# Shaping a minibinder against TnpV

The target is the TnpV protein from Anaerobutyricum.

Target sequence: MTLTYTKKEDGLLYPDLELKEAPKGYIGKYGVMRADYLEQHRKSRYTAMMMTGEINQHMIDIQKQAEERMDELMPELMKIAGATEELKAADQMKWVGLVNNCKQQAEEIIKEEIIYS

Starting binder sequence: SREIARREQRYRLLVMFAVRIKKIAERIGRLAVALGGPAGRALFVRVAVAYMRAIAMMQEIIREAQDPGLRRRARRTLRRLKASVRRHLESAQ

In silico complex, binder last:
Amino acid sequence: MTLTYTKKEDGLLYPDLELKEAPKGYIGKYGVMRADYLEQHRKSRYTAMMMTGEINQHMIDIQKQAEERMDELMPELMKIAGATEELKAADQMKWVGLVNNCKQQAEEIIKEEIIYS
Amino acid sequence: SREIARREQRYRLLVMFAVRIKKIAERIGRLAVALGGPAGRALFVRVAVAYMRAIAMMQEIIREAQDPGLRRRARRTLRRLKASVRRHLESAQ
Repeated sequence: MTLTYTKKEDGLLYPDLELKEAPKGYIGKYGVMRADYLEQHRKSRYTAMMMTGEINQHMIDIQKQAEERMDELMPELMKIAGATEELKAADQMKWVGLVNNCKQQAEEIIKEEIIYS
Repeated sequence: SREIARREQRYRLLVMFAVRIKKIAERIGRLAVALGGPAGRALFVRVAVAYMRAIAMMQEIIREAQDPGLRRRARRTLRRLKASVRRHLESAQ
């Protein structure tokens, strides 16, 4: 296949290839964490995804999956821990401590189930 | 404003990843030249596409980002990407 080129306004010759639009979804800490995991432990897949641009959508998908899992886990973890609205009103500092601990527990589950899989 | 903040954070991440893409593309580009033949040519084209995608993303960030520092980093990264893609394309003569 012969690659043809077009000179652009910056004076550089660019190949005449069709590009996909960049995905516009949210990439948060879980998406970045997944990309870092792939770089460290799935190097061939990481390189391929970086070269194709698939890494961007993958980070978005992983972030969405992680957020959905957090939303599933937190109510149950908070119920078990006693982090209720009643406690929040009575002792907000204790409530915050329990919620933070619940978030840490949920994050470990998310890492095992989604990020490191 | 939540949407804008998330877009600006995405842009910061994409500038960082464009630096990583440039390094990978330089390495794989040299491999494509050394490999030669149909497989080398296919890899050469894939590297060119990766550069073009990163360049387009930096151009969008320069155009759309609100943080002047982020736009400056994107401009710098864009210049480096263009230099690297020029060297890559010129290696094929």

All structures and binding effects described here are predicted by computation, and none has been measured.

## Helix 2 and the target's Y14 strand

The first mutant, I55S, is predicted to be strongly deleterious relative to the baseline, meaning the best design so far. Binder I55, on helix 2, has no steady contact with the target, yet with serine there the complex cannot be modelled with confidence. Contacts do not explain this, although a small polar side chain might weaken the binder's own hydrophobic packing. I55 stays.

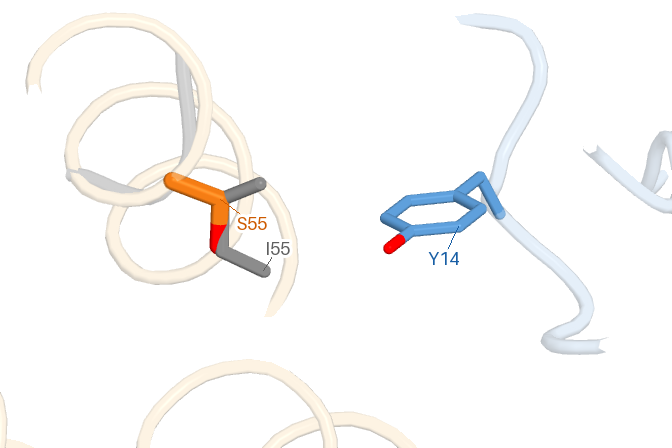
I55S near target Y14, overlaid on the baseline pose, with the old side chain gray, the new one orange and target residues blue. In every panel, a dashed line is a polar contact in that particular model; a bond that most other predictions lack is treated as absent in the text.

M52V is also predicted to be strongly deleterious. The binder's methionine extends from helix 2 across target Y14, P15 and L19, whereas valine reaches only Y14. A long, flexible side chain seems to suit this nonpolar surface, and valine, which branches close to the backbone, is also less comfortable in a helix. The baseline keeps M52.

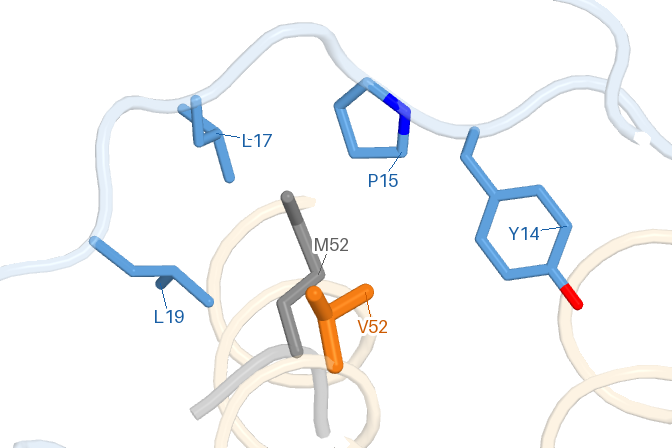
M52V beside target Y14, P15, L17 and L19.

## Along helix 1

For A25L, the predicted effect is strongly deleterious. Binder A25 only grazes target M51, and the leucine mutant has no reliable placement on the target. A light contact need not mean there is room to fill: the larger side chain may crowd the interface or the binder's own helices. Alanine is retained.

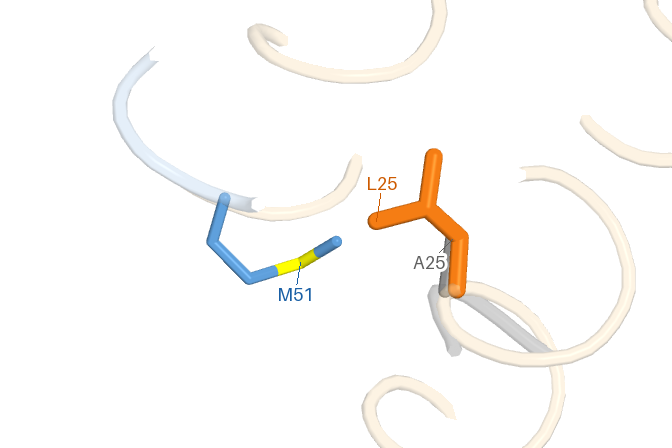
A25L near target M51, overlaid on the baseline pose.

The double mutant R10W+M52Q is predicted to be strongly deleterious and is set aside. In the baseline, binder R10 on helix 1 rests against target K24, while binder M52 covers target Y14, P15 and L19. With both replaced, the binding arrangement becomes uncertain. Glutamine would bring a polar amide to a largely nonpolar patch, but its effect cannot be separated from that of the bulky tryptophan.

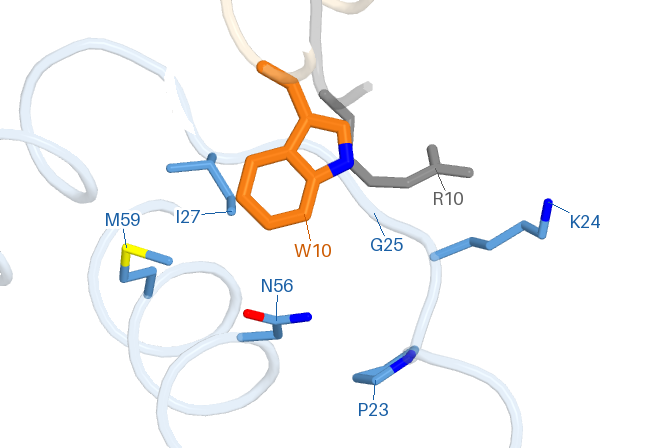
R10W with target P23, K24, G25, I27, N56 and M59.

I28Q is predicted to be beneficial. Isoleucine at this helix 1 position touches target T47; glutamine keeps that contact and adds target M51. No hydrogen bond is evident, so the likely advantage is reach, with the longer side chain lying against residues on successive turns of the target helix. Polar residues can contribute through packing too. Q28 enters the baseline.

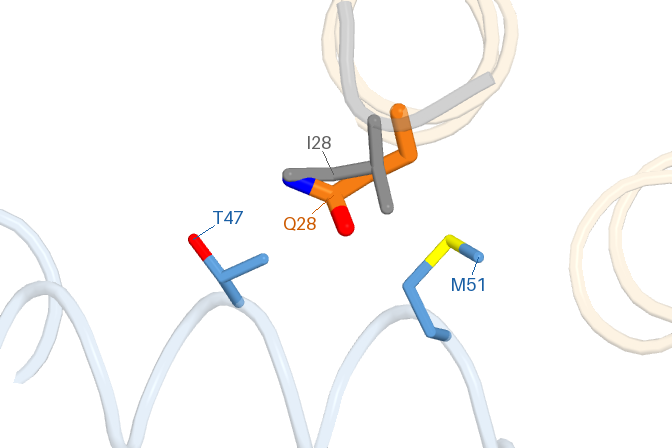
I28Q beside target T47 and M51.

## Helix 2 at the center and the edge

A strongly deleterious effect is predicted for A50I+R53D. Binder A50 sits against target M51, while binder R53 lies on target T52 and hydrogen-bonds to the backbone of both residues. The mutant yields no dependable model of the complex. Aspartate cannot donate the hydrogen bonds that arginine does, and isoleucine may be too bulky for the alanine site, so either could be responsible. Neither is kept.

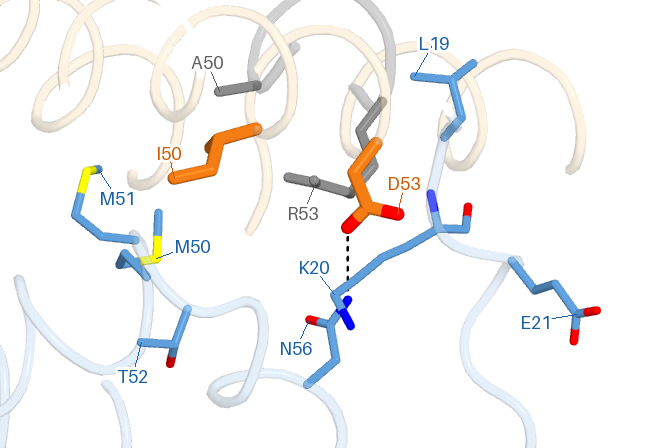
A50I+R53D with nearby target residues, including L19, M50, M51 and T52.

R41K is predicted to be neutral. Neither arginine nor lysine at this helix 2 position contacts the target steadily, and the positive charge is conserved. Elsewhere, binder R10 gains a hydrogen bond to the backbone of target P23, and binder Q93 loses one to the backbone of target L13. With no clear advantage to lysine, R41 remains.

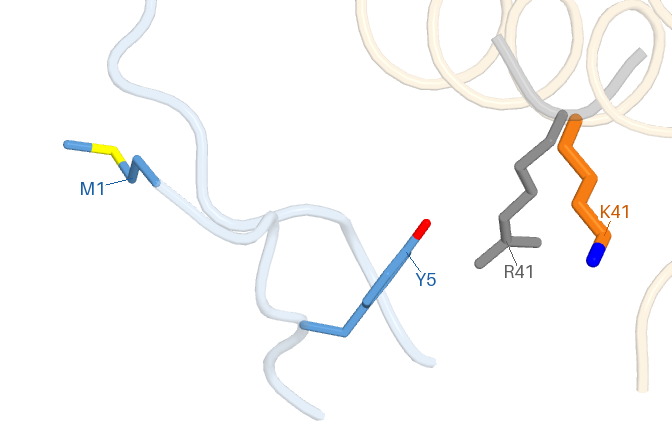
R41K near target M1 and Y5.

## Helix 1 against the target's helices and adjoining loop

The prediction for F17I is neutral as well. The binder's phenylalanine ring lies against target A35, M50 and M59, whereas isoleucine only brushes target M50, I55, N56 and M59. Meanwhile binder R10 gains hydrogen bonds to the backbone of target A22 and P23, though it also approaches the like charge of target K24. These shifts may offset one another, or the ring may simply be dispensable. The baseline keeps F17.

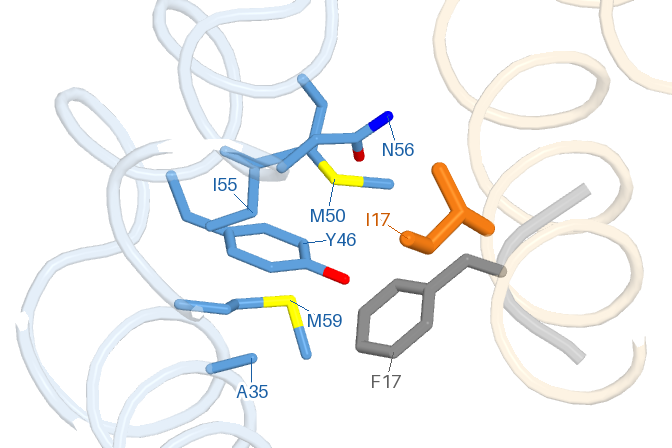
F17I among target A35, Y46, M50, I55, N56 and M59.

R10W+E90M is predicted to be strongly deleterious. Tryptophan exchanges the arginine's contact with target K24 for target I27 and N56, while position 90, on helix 3, touches target L12 before and after. Binder K82 gains a salt bridge to target D10, but binder V49 and L89 lose target L17 and L12, respectively, and binder R53 loses its hydrogen bond to target M51. Suspicion falls on R10W, shared by two poor mutants, though it is never tested alone. Both mutations are dropped.

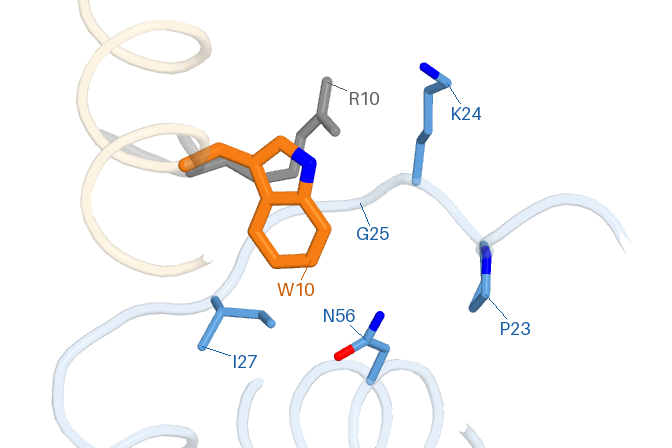
R10W beside target P23, K24, G25, I27 and N56.

## Helix 2 from target Y5 to M51

R41Y is predicted to be deleterious. Where the binder's arginine has no lasting partner, tyrosine forms a hydrogen bond to target Y5. The contacts therefore do not account for the result, a reminder that an added hydrogen bond does not guarantee a better design. R41 is retained.

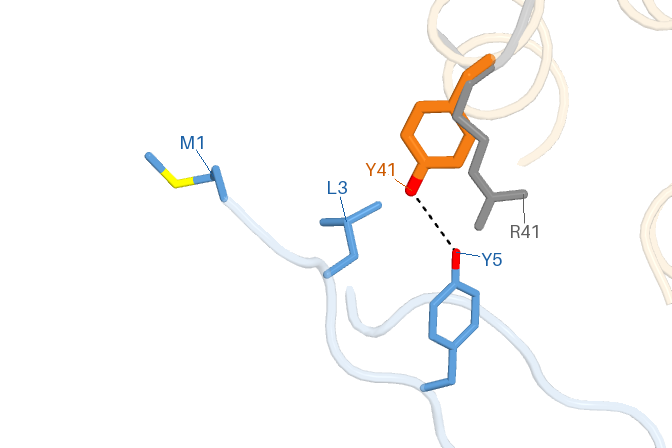
R41Y near target M1, L3 and Y5.

For R41L+A50L, the prediction is strongly deleterious. Position 41 still makes no steady contact, and leucine at 50 meets target M51 as alanine does. However, binder V47 loses its contact with that methionine, and binder R53 loses its hydrogen bond to the same residue's backbone. A larger side chain at 50 may prop the surfaces apart, which would also fit A50I+R53D, although neither mutant isolates the position. The baseline is unchanged.

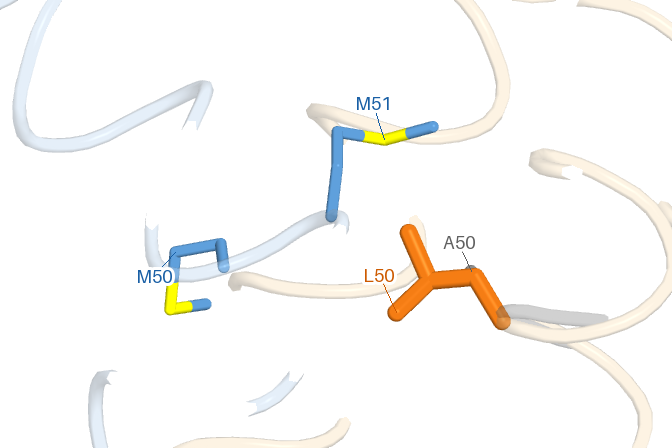
A50L beside target M50 and M51.

M52A+T77I is predicted to be deleterious and is not adopted. Alanine gives up the methionine's spread over target Y14, P15 and L19, leaving only a faint contact with L19. Binder A48 and L89 also lose target P15 and L12, respectively. Position 77, on helix 3, has no steady target contact in either form. The penalty is milder than for M52V, so length alone is unlikely to explain both; alanine's ease in a helix, the second mutation or the different baseline could soften it.

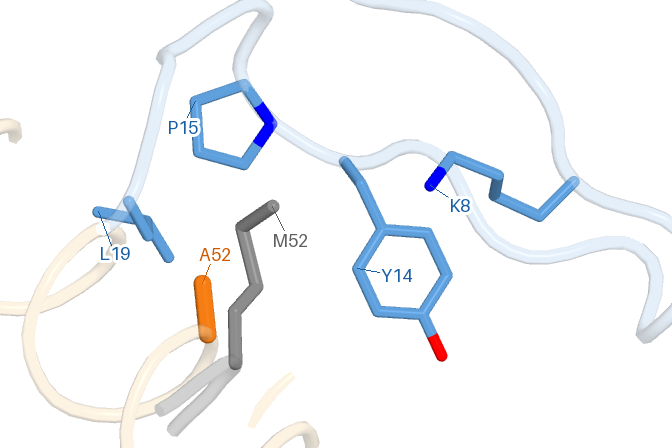
M52A with target K8, Y14, P15 and L19.

## Around target T47 and M51

A neutral effect is predicted for Q28H+R46M. Histidine at 28 keeps the glutamine's contact with target M51 but loses T47. On helix 2, methionine at 46 settles against target M51, which the arginine only skims. Binder F17 also gains target I55, while binder I24 loses target Y46. The packing appears to be redistributed without net gain, and Q28 and R46 remain.

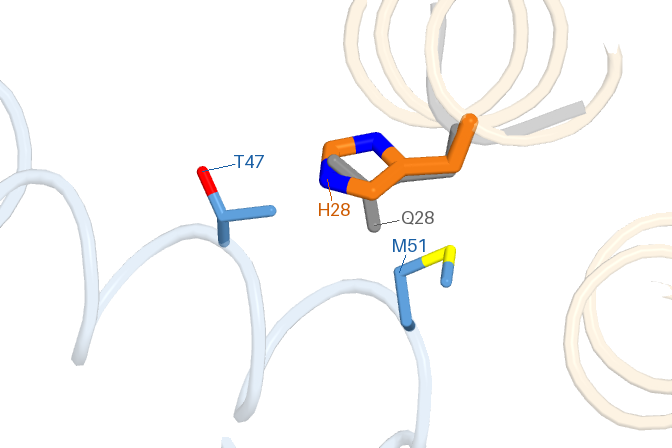
Q28H beside target T47 and M51.

## Helix 3 and the target's D10 to Y14 segment

V85Y is predicted to be beneficial. Valine on helix 3 touches only target Y14; tyrosine contacts both L12 and Y14 and hydrogen-bonds to the backbone of target L13. Nearby, binder K82 gains a salt bridge to target D10 and packs against L12. Some contacts are lost, including that of binder V49 with target L17. Tyrosine plausibly suits this strand because its ring can meet the side chains while its hydroxyl reaches the backbone. Y85 joins Q28 in the baseline.

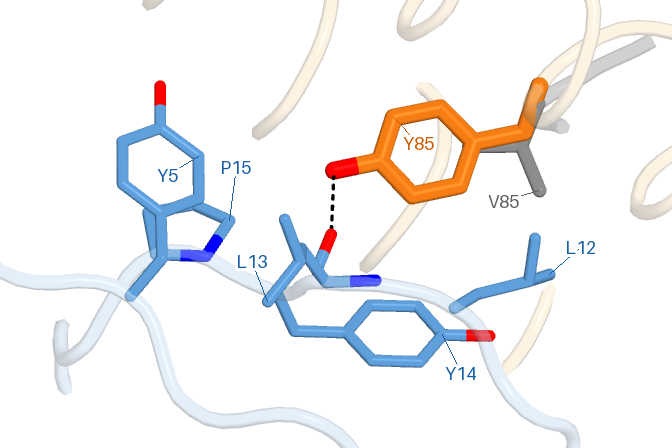
V85Y with target Y5, L12, L13, Y14 and P15.

R53K+K82I is predicted to be strongly deleterious. Arginine at 53 hydrogen-bonds to the backbone of target M51 and T52, but lysine keeps only the T52 bond and shifts its packing to target L19. Isoleucine at 82 still touches target L12 but cannot form the salt bridge to D10, and binder Y85 loses target Y14. A new hydrogen bond from binder Q59 to target D10 apparently does not compensate. Either mutation could carry the penalty, and neither is kept.

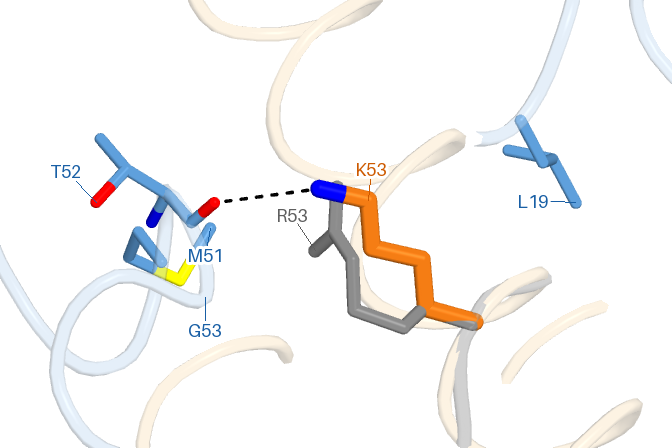
R53K beside target L19, M51, T52 and G53.

## The target's methionine pair and N-terminal segment

I21V+Q28L is predicted to be neutral, so the baseline stands. On helix 1, valine at 21 meets target M50 just as isoleucine does. Leucine at 28 holds target M51 but lets go of T47. Glutamine, histidine and leucine all reach M51, unlike the starting isoleucine, which suggests that this contact matters more than polarity at 28. The accompanying mutations leave that inference tentative.

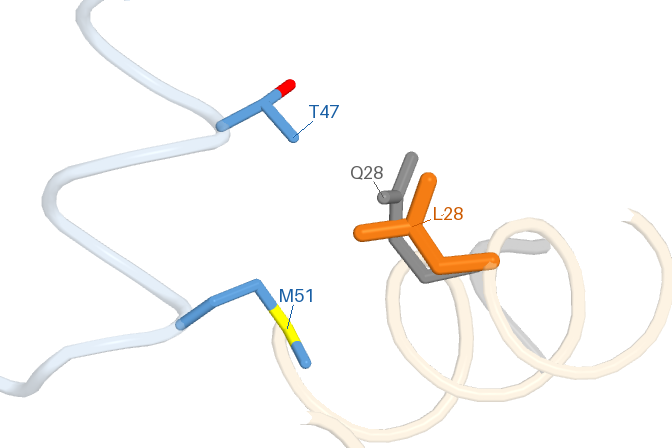
Q28L beside target T47 and M51.

For I21L+V45D, the predicted effect is beneficial. Leucine at 21 preserves the contact with target M50. On helix 2, aspartate at 45 keeps the valine's contact with target L3 and adds a hydrogen bond to target Y5. Binder A48 and V49 gain target Y5 and P15, respectively, although binder Y85 loses target L12. A carboxylate is a good partner for a tyrosine hydroxyl and may draw this edge closer, but neither mutation is tested alone. Both are carried forward.

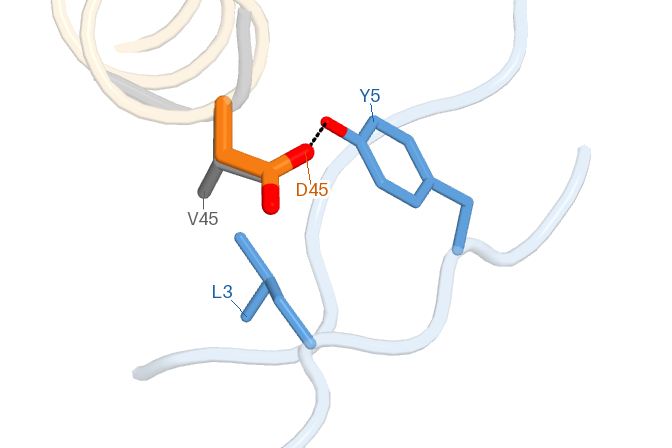
V45D beside target L3 and Y5.

## The whole interface

The best design is I21L+I28Q+V45D+V85Y, a combination predicted to be strongly beneficial relative to the starting binder.

Final binder sequence: SREIARREQRYRLLVMFAVRLKKIAERQGRLAVALGGPAGRALFDRVAVAYMRAIAMMQEIIREAQDPGLRRRARRTLRRLKASYRRHLESAQ

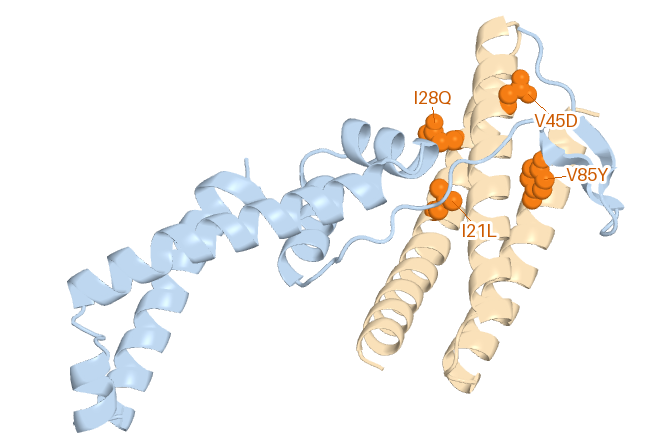
The final complex, with the target pale blue, the binder pale orange and the side chains of I21L+I28Q+V45D+V85Y as orange spheres.

On helix 1, the predictions favor nonpolar packing against the target's M50 and M51, supplied by binder F17, L21 and I24, although position 17 tolerates isoleucine. Position 28 does best with a side chain that reaches target M51, such as glutamine. Binder R20 forms salt bridges with target D36 and E39, and binder L13 covers target I27 and V32, but neither position is varied.

On helix 2, they favor a flexible methionine at 52 across target Y14, P15, L17 and L19, a small alanine at 50, and an arginine at 53 that bonds to the backbone of target M51 and T52. Isoleucine is preferred to serine at 55, where it touches target Y14 in the final model. Aspartate at 45, introduced together with L21, offers target Y5 a hydrogen-bond acceptor. On helix 3, tyrosine at 85 engages both target Y14 and the strand's backbone, while lysine at 82 pairs with target D10.

The predictions disfavor leucine at 25, valine at 52 and tyrosine at 41. On the less certain evidence of double mutants, they also argue against tryptophan at 10, bulk at 50, alanine or glutamine at 52, and replacing binder R53 or K82. Overall, they favor a binder that covers the target's nonpolar patches without crowding them and places polar groups within reach of its exposed backbone and polar side chains.